The target is a bacterial ester cyclase.

Target sequence: MNTESNKRLVKQYYEEVVSKCQLDRVESFVAEDYVEVHDNKRYPIGRAGAKEHILGVRSTYPDMRLIVHRQIAEGEWVVTQLTMRGTHSGEWQGILPTGRTVEISAVNVDRVVDGQIVEHGGAANMLGPFLEIGAVKIVDKRD

Starting binder: SNIFNGVILTVDISDNTSLVIAPKTEEEKEEVAKEAKKILAELKAQYEGELTEEEAMEVIEQLVDRLAQLFFSVF

Predicted structure:
Amino acid sequence: MNTESNKRLVKQYYEEVVSKCQLDRVESFVAEDYVEVHDNKRYPIGRAGAKEHILGVRSTYPDMRLIVHRQIAEGEWVVTQLTMRGTHSGEWQGILPTGRTVEISAVNVDRVVDGQIVEHGGAANMLGPFLEIGAVKIVDKRD
Amino acid sequence: SNIFNGVILTVDISDNTSLVIAPKTEEEKEEVAKEAKKILAELKAQYEGELTEEEAMEVIEQLVDRLAQLFFSVF
């Protein structure tokens, strides 16, 4: 596999499999021993975990779509700049649905080996969205 | 509007600013508090003295984003 085919694989995964909740296609894109990396910690959650993650996001944002803006690749690695857009119409962390439109920008890093995603990580800009739905609050102690 | 429905965690950011978070459970609260303390210490080490208002907001943004990676929906 080359970098261009790796970019297409990752983009197709985000825009089709994740965005359209095509769980039956996860095995075609994601390796059996799939690992997620969050804050430099490794979580070997496998294909089942990937499916649970898709379902988890959709439980909060049933209409979610991932929009890919740009990709850069080198070797086995693909970096994807994307936005998740959805409506906060499901309960999240005990917070009742607000009905607000949520846009979350993110940069994801995926490692692709033999046409399958073996490792997935990245970071999202969560402060704004969390403030909007009430998941966090910033308190000025002087008030 | 009810910003918190149940469990809350307050994180002291600076003399003038704190961050309130809503973990799912009391068990998650303990895990989030532990990680928040570690991450906050790392972030604050990049600054000298007490955080300015702008620096506190930078720290909060990074802390929230990193905690979200660990505990809250990330795609």
């Amino acid at each position: 596999m080359n970098t261009e085919s790796n970019k297409r694989l990752v983009k197709q995964y985000y825009e089709e499999v994740v965005s359209k909740c095509q769980l039956d296609r996860v095995e075609s894109f994601v390796a059996e021993d799939y690992v997620e990396v969050h804050d430099n910690k490794r979580y070997p959650i496998g294909r089942a975990g990937a499916k649970e993650h898709i379902l988890g996001v959709r439980s909060t944002y049933p209409d979610m779509r991932l929009i890919v803006h740009r990709q850069i690749a080198e070797g086995e690695w693909v970096v994807t700049q994307l936005t998740m857009r959805g409506t906060h119409s499901g309960e999240w962390q005990g917070i009742l649905p607000t009905g607000r439109t949520v846009e979350i920008s993110a940069v994801n890093v995926d490692r692709v080996v033999d046409g399958q995603i073996v490792e997935h990580g990245g970071a999202a800009n969560m402060l704004g969205p969390f403030l909007e739905i009430g998941a966090v609050k910033i308190v000025d102690k002087r008030d | 509007s009810n910003i918190f429905n149940g469990v809350i965690l307050t994180v002291d950011i600076s003399d003038n600013t704190s961050l309130v978070i809503a973990p799912k459970t009391e068990e998650e609260k303990e895990e989030v508090a532990k990680e928040a303390k570690k991450i906050l210490a790392e972030l604050k080490a990049q600054y000298e003295g007490e955080l300015t208002e702008e620096e506190a907001m930078e720290v909060i943004e990074q802390l929230v984003d990193r905690l979200a990676q660990l505990f809250f929906s990330v795609f």

All structures and effects on binding here are computed, not measured, and may be mistaken.

## Round 1

What happens on mutating the binder's valine 20 to glutamate and aspartate 65 to asparagine?

Predicted affinity increases, and this design becomes the template. Glu20 keeps the backbone pairing with target Lys137 and adds packing against Val139. Asn65 retains a hydrogen bond to the target's Met126 backbone but gives up Asn125 and Leu127. Either mutation could be responsible.

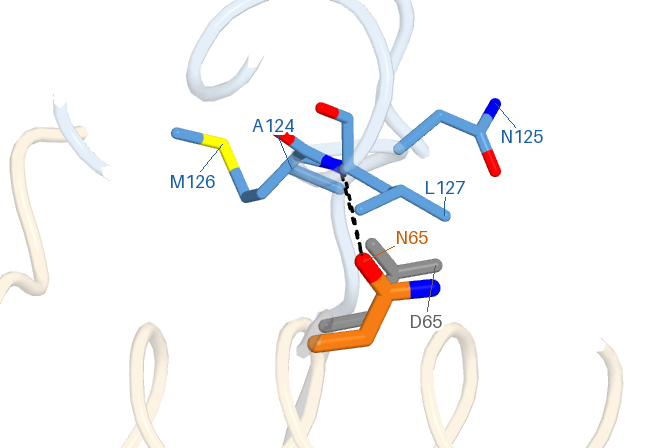
Aspartate 65 (gray) to asparagine (orange), beside target residues Ala124 to Leu127 (blue). Each close-up shows one of several predicted models, with close polar atoms joined by dashes; the text follows the consensus of the predictions, so the two can differ.

## Round 2

How does the template respond to leucine 19 to tyrosine and glutamate 20 to glutamine?

It ranks far lower, so both are dropped. The binder shifts, and neither position holds a steady contact, ending position 20's pairing with target Lys137. Bulky tyrosine may not fit where leucine grazed target Val136.

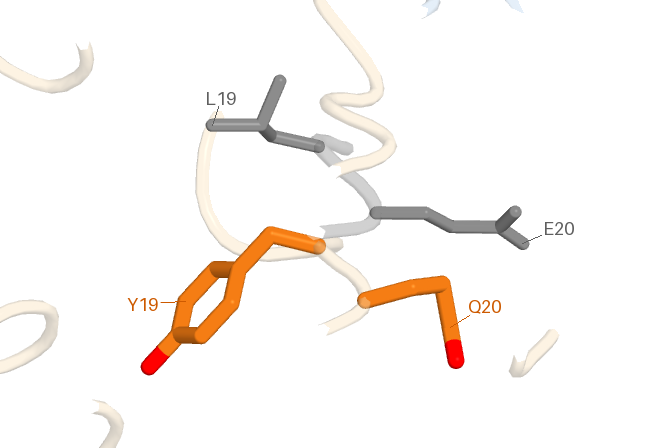
Leucine 19 to tyrosine and glutamate 20 to glutamine, with the old binder overlaid on the new pose.

## Round 3

What follows from isoleucine 3 to leucine with serine 14 to proline?

Predicted binding is much weaker, and the template stays. Position 3 loses only a glancing contact, but binder residues 14 and 16 both lose hydrogen bonds to target Lys141. Proline, rigid and lacking an amide hydrogen, plausibly distorts this strand.

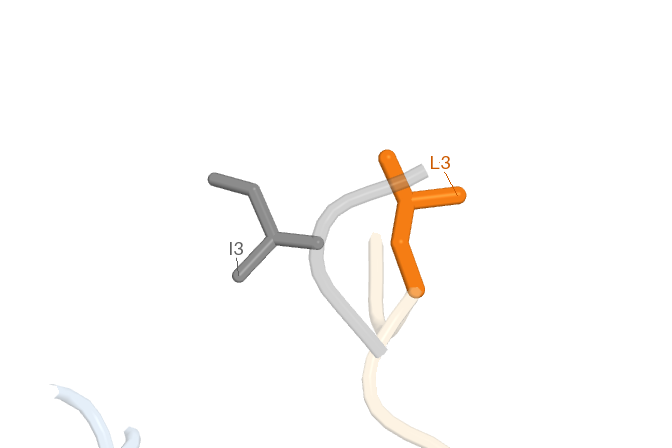
Isoleucine 3 to leucine, with the old binder overlaid on the new pose.

## Round 4

Where do serine 18 to tyrosine and valine 64 to alanine leave the design?

It is far inferior by the score and is discarded. Tyr18 keeps its backbone bond to target Val139 and adds packing there and on Lys141. Ala64, however, reaches only target Leu127, whereas valine also met Met126 and Phe130. Underfilling this hydrophobic patch is the likelier cause.

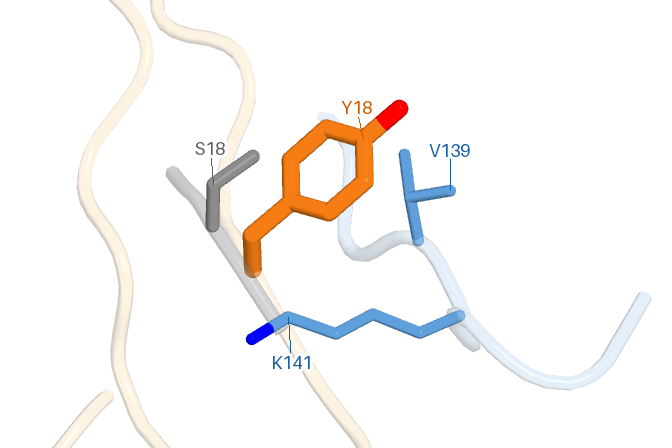
Serine 18 to tyrosine, near target Val139 and Lys141.

## Round 5

What is the effect of asparagine 16 to glutamine and alanine 22 to tryptophan?

Predicted affinity barely moves, so the template remains. Gln16 adds a hydrogen bond to target Arg142. Trp22 extends its packing to target Val136 and Lys137 but loses the backbone pairing with Ala135, so gains and losses may cancel.

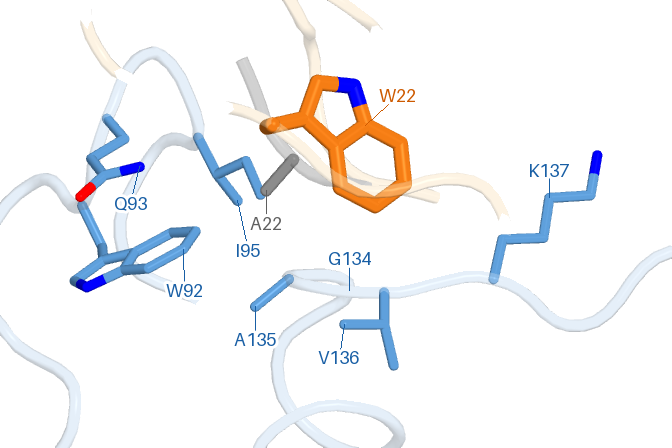
Alanine 22 to tryptophan, with target residues including Ile95 and Ala135 to Lys137.

## Round 6

How does glutamate 20 to glutamine fare alongside isoleucine 21 to threonine?

The pair is predicted to impair binding severely and is dropped. No reliable pose emerges, so contacts cannot explain the result. Gln20 also featured in round 2, but polar threonine could equally unsettle the strand lying along target Ala135 and Val136.

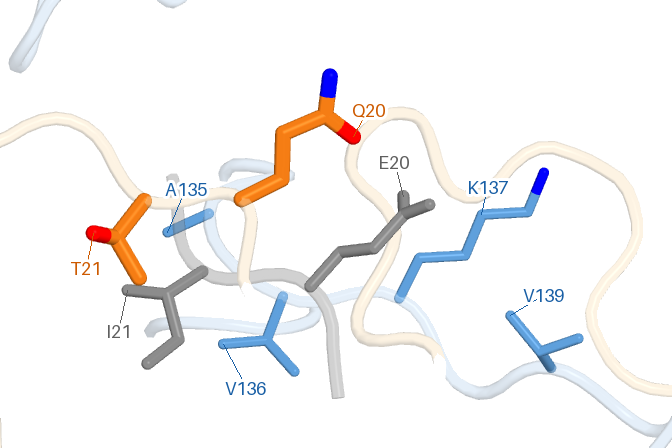
Glutamate 20 to glutamine and isoleucine 21 to threonine, near target Ala135, Val136, Lys137 and Val139.

## Round 7

What comes of isoleucine 3 to leucine with proline 23 to leucine?

The design ranks higher and becomes the template. Where isoleucine only brushed the target, Leu3 packs against its Leu96 and pairs with that residue's backbone. Position 23 still just skims target Gln93. The contacts point to Leu3, without isolating it, and suggest that Pro14 caused the loss in round 3.

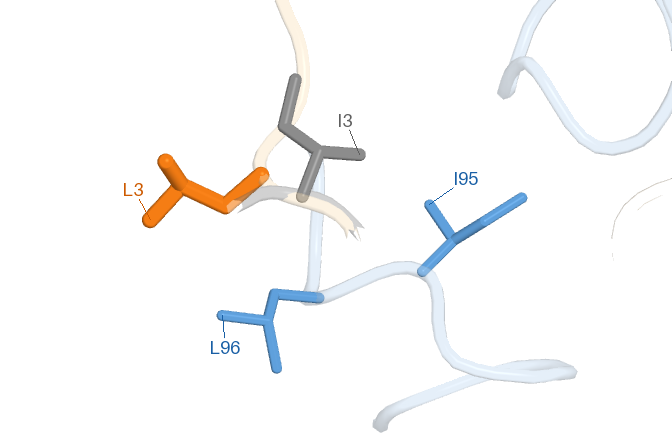
Isoleucine 3 to leucine, beside target Ile95 and Leu96.

## Round 8

What do leucine 19 to glutamate and glutamine 69 to tyrosine do?

Predicted affinity decreases sharply, and neither is kept. The binder shifts, and position 19 loses target Val136, a poor partner for a charged side chain. Tyr69 trades a hydrogen bond to the target's Asp39 backbone for contacts with His38 and Gly122 to Ala124. Both replacements of Leu19 accompany a displaced binder, suggesting that leucine helps seat the strand.

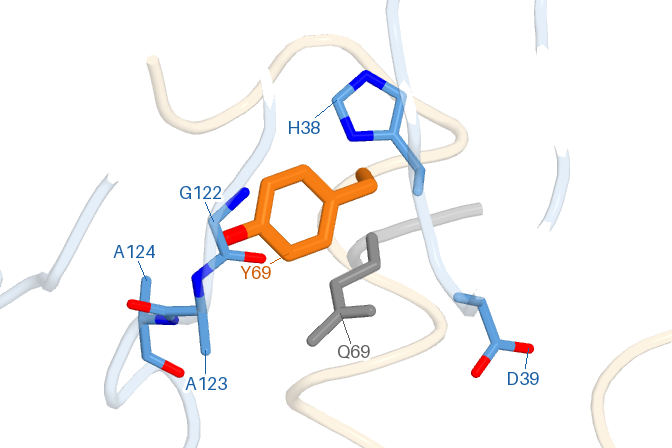
Glutamine 69 to tyrosine, among target His38, Asp39 and Gly122 to Ala124.

## Round 9

How does the ranking respond to leucine 23 to alanine and glutamate 61 to arginine?

It is about level, and the template stands. Ala23 skims target Gln93 as leucine did, and Arg61 rests on target Leu127 as glutamate did. That contact probably uses the side chain's hydrocarbon stem, leaving its charge unimportant.

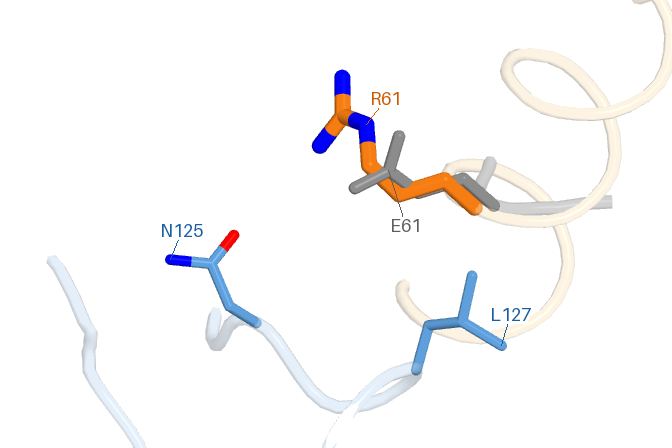
Glutamate 61 to arginine, near target Asn125 and Leu127.

## Round 10

What results from asparagine 65 to tryptophan and arginine 66 to asparagine?

Predicted binding is far weaker, so both are rejected. Trp65 lies against target Ala123 to Asn125 but forfeits the hydrogen bond to Met126. Short, neutral Asn66 loses arginine's salt bridge with target Asp39, and binder Glu35 loses its own with target Lys41. The added bulk apparently cannot replace these polar links.

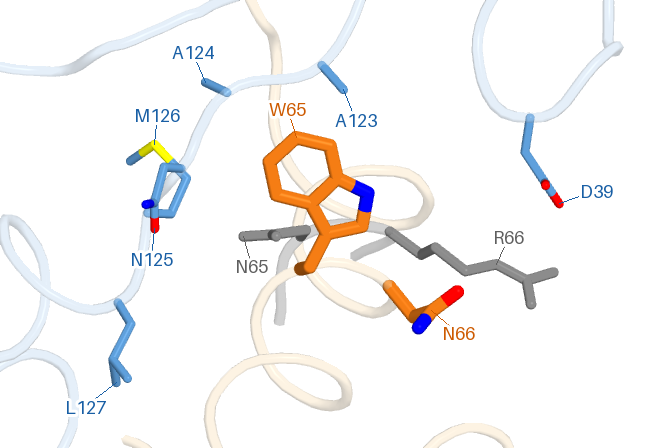
Asparagine 65 to tryptophan and arginine 66 to asparagine, with target Asp39 and Ala123 to Leu127.

## Round 11

What happens with serine 18 to alanine and valine 74 to isoleucine?

Predicted affinity is essentially unchanged, and the template stays. Ala18 keeps the backbone pairing with target Val139, which needs no hydroxyl, and touches Lys141. Ile74 packs on target Met126, where valine only grazed His53 and Val57, without evident benefit.

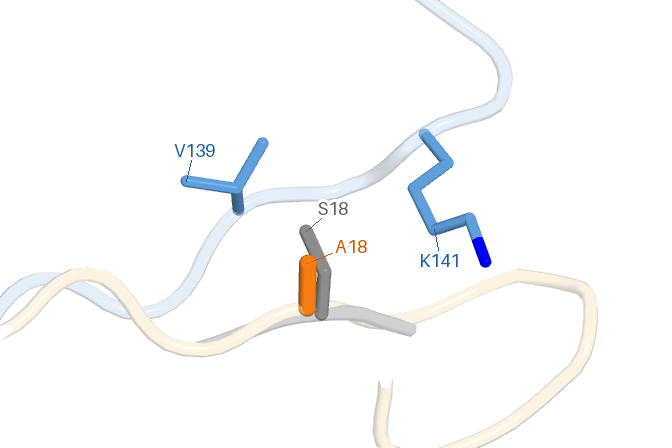
Serine 18 to alanine, beside target Val139 and Lys141.

## Round 12

How do phenylalanine 4 to lysine and arginine 66 to phenylalanine compare with the template?

The variant is inferior by the score and is set aside. Lys4 gives up packing on target Gly94 and Ile95, instead bonding to the Gly94 backbone and touching Leu96, which binder Leu3 loses. Phe66 cannot form a salt bridge with target Asp39. Either disruption could contribute.

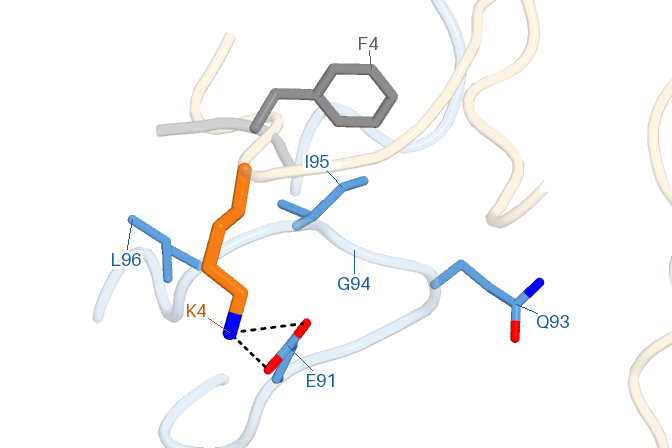
Phenylalanine 4 to lysine, along target Glu91 and Gln93 to Leu96.

## Round 13

What if serine 18 to alanine is combined with serine 73 to methionine?

The design ranks about the same and is not adopted. Ala18 behaves as before. Met73 exchanges serine's hydrogen bond to target His38 for packing on His38 and His53, suggesting that this bond is replaceable.

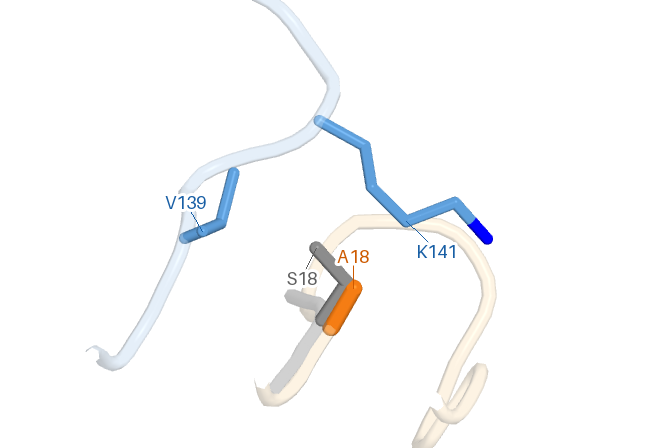
Serine 18 to alanine, with target Val139 and Lys141.

## Round 14

What follows from asparagine 5 to tyrosine and serine 73 to proline?

Together they are predicted to improve binding, giving a new template. Tyr5 keeps the backbone pairing with target Gly94, adds a hydrogen bond to Glu91 and packs against Glu91, Gly94 and Leu96. A ring tipped with a hydroxyl suits this mixed surface. Pro73 packs on target His38 and His53, as methionine did, and may also stiffen the binder's loop.

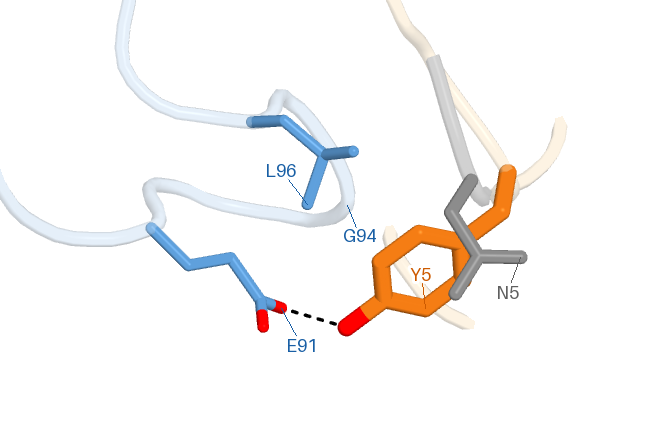
Asparagine 5 to tyrosine, beside target Glu91, Gly94 and Leu96.

## Round 15

How do threonine 17 to glycine and valine 64 to asparagine affect the design?

It ranks much lower and is discarded. With no dependable pose, any explanation is tentative. Polar asparagine is a poor match for target Met126, Leu127 and Phe130, consistent with round 4. Glycine could also loosen the binder's strand, although Thr17 hardly touched the target.

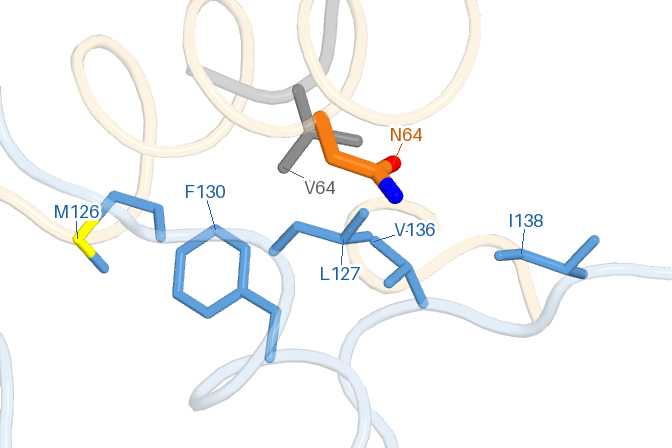
Valine 64 to asparagine, overlaid on the earlier pose, near target Met126, Leu127, Phe130, Val136 and Ile138.

## Round 16

What is the effect of tyrosine 5 to asparagine with leucine 70 to lysine?

Predicted affinity decreases steeply, so the template holds. Asn5 keeps only the backbone bond to target Gly94. Lys70 abandons leucine's packing on target Asp39 and Lys41, and the binder's Glu35 salt bridge disappears. Earlier templates managed with Asn5, so repulsion between Lys70 and target Lys41 may explain much of the drop.

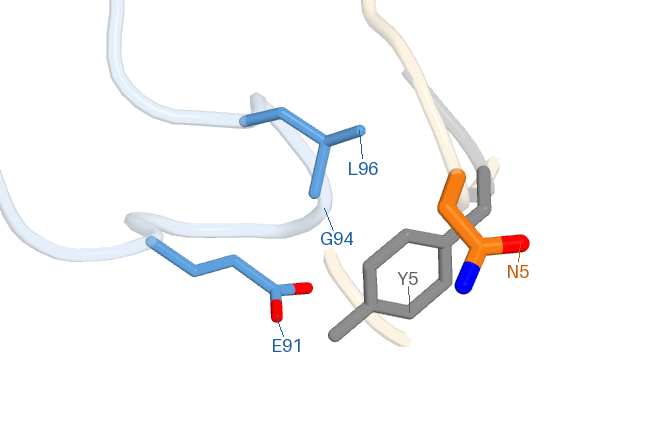
Tyrosine 5 to asparagine, near target Glu91, Gly94 and Leu96.

## Round 17

What comes of aspartate 15 to glutamate and arginine 66 to asparagine?

Predicted binding is weaker, and neither is kept. Position 15 barely reaches target Lys141 either way. Asn66 again loses target Asp39, as do binder Gln69 and Leu70. Every variant lacking Arg66 ranks lower, suggesting that its salt bridge anchors this part of the helix.

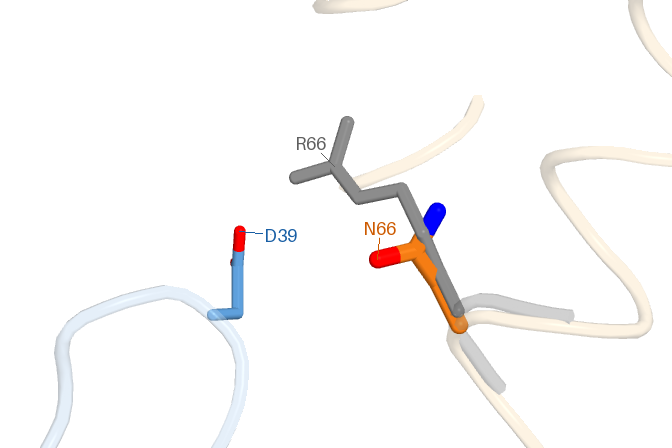
Arginine 66 to asparagine, near target Asp39.

## The resulting design

The best design is the template from round 14, which ranks far above the start and has a confidently predicted interface. It carries Leu3, Tyr5, Glu20, Leu23, Asn65 and Pro73.

Final binder: SNLFYGVILTVDISDNTSLEIALKTEEEKEEVAKEAKKILAELKAQYEGELTEEEAMEVIEQLVNRLAQLFFPVF

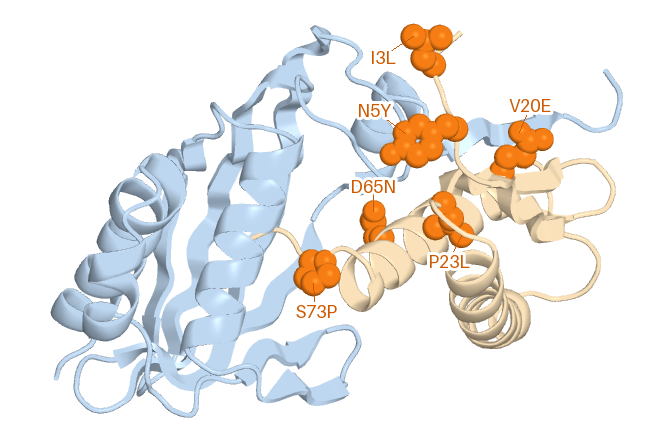
The final complex, with the target pale blue, the binder pale orange and side chains that differ from the start as orange spheres.

The predictions favor a binder whose residues 16, 18, 20 and 22 pair backbones with target Lys141, Val139, Lys137 and Ala135, with Leu19 and Ile21 against Val136. On the target's Glu91 to Leu96 loop, they favor the binder's hydrophobic Leu3 and Phe4 and aromatic Tyr5.

Along the binder's helix, they favor nonpolar Val64 against target Met126, Leu127 and Phe130, a small hydrogen-bonding residue at 65, arginine at 66 for target Asp39, and uncharged Leu70 beside target Lys41. Binder Phe75 sits among target Leu66, Leu82, Met84, Ile104 and Ala106, though its importance is untested. Binder positions 18, 23 and 61 appear more tolerant.

The predictions disfavor proline at 14, tyrosine or glutamate at 19, glutamine at 20, a smaller or polar residue at 64, losing Arg66, and lysine at 70. Because the mutations come in pairs, each of these preferences remains an inference.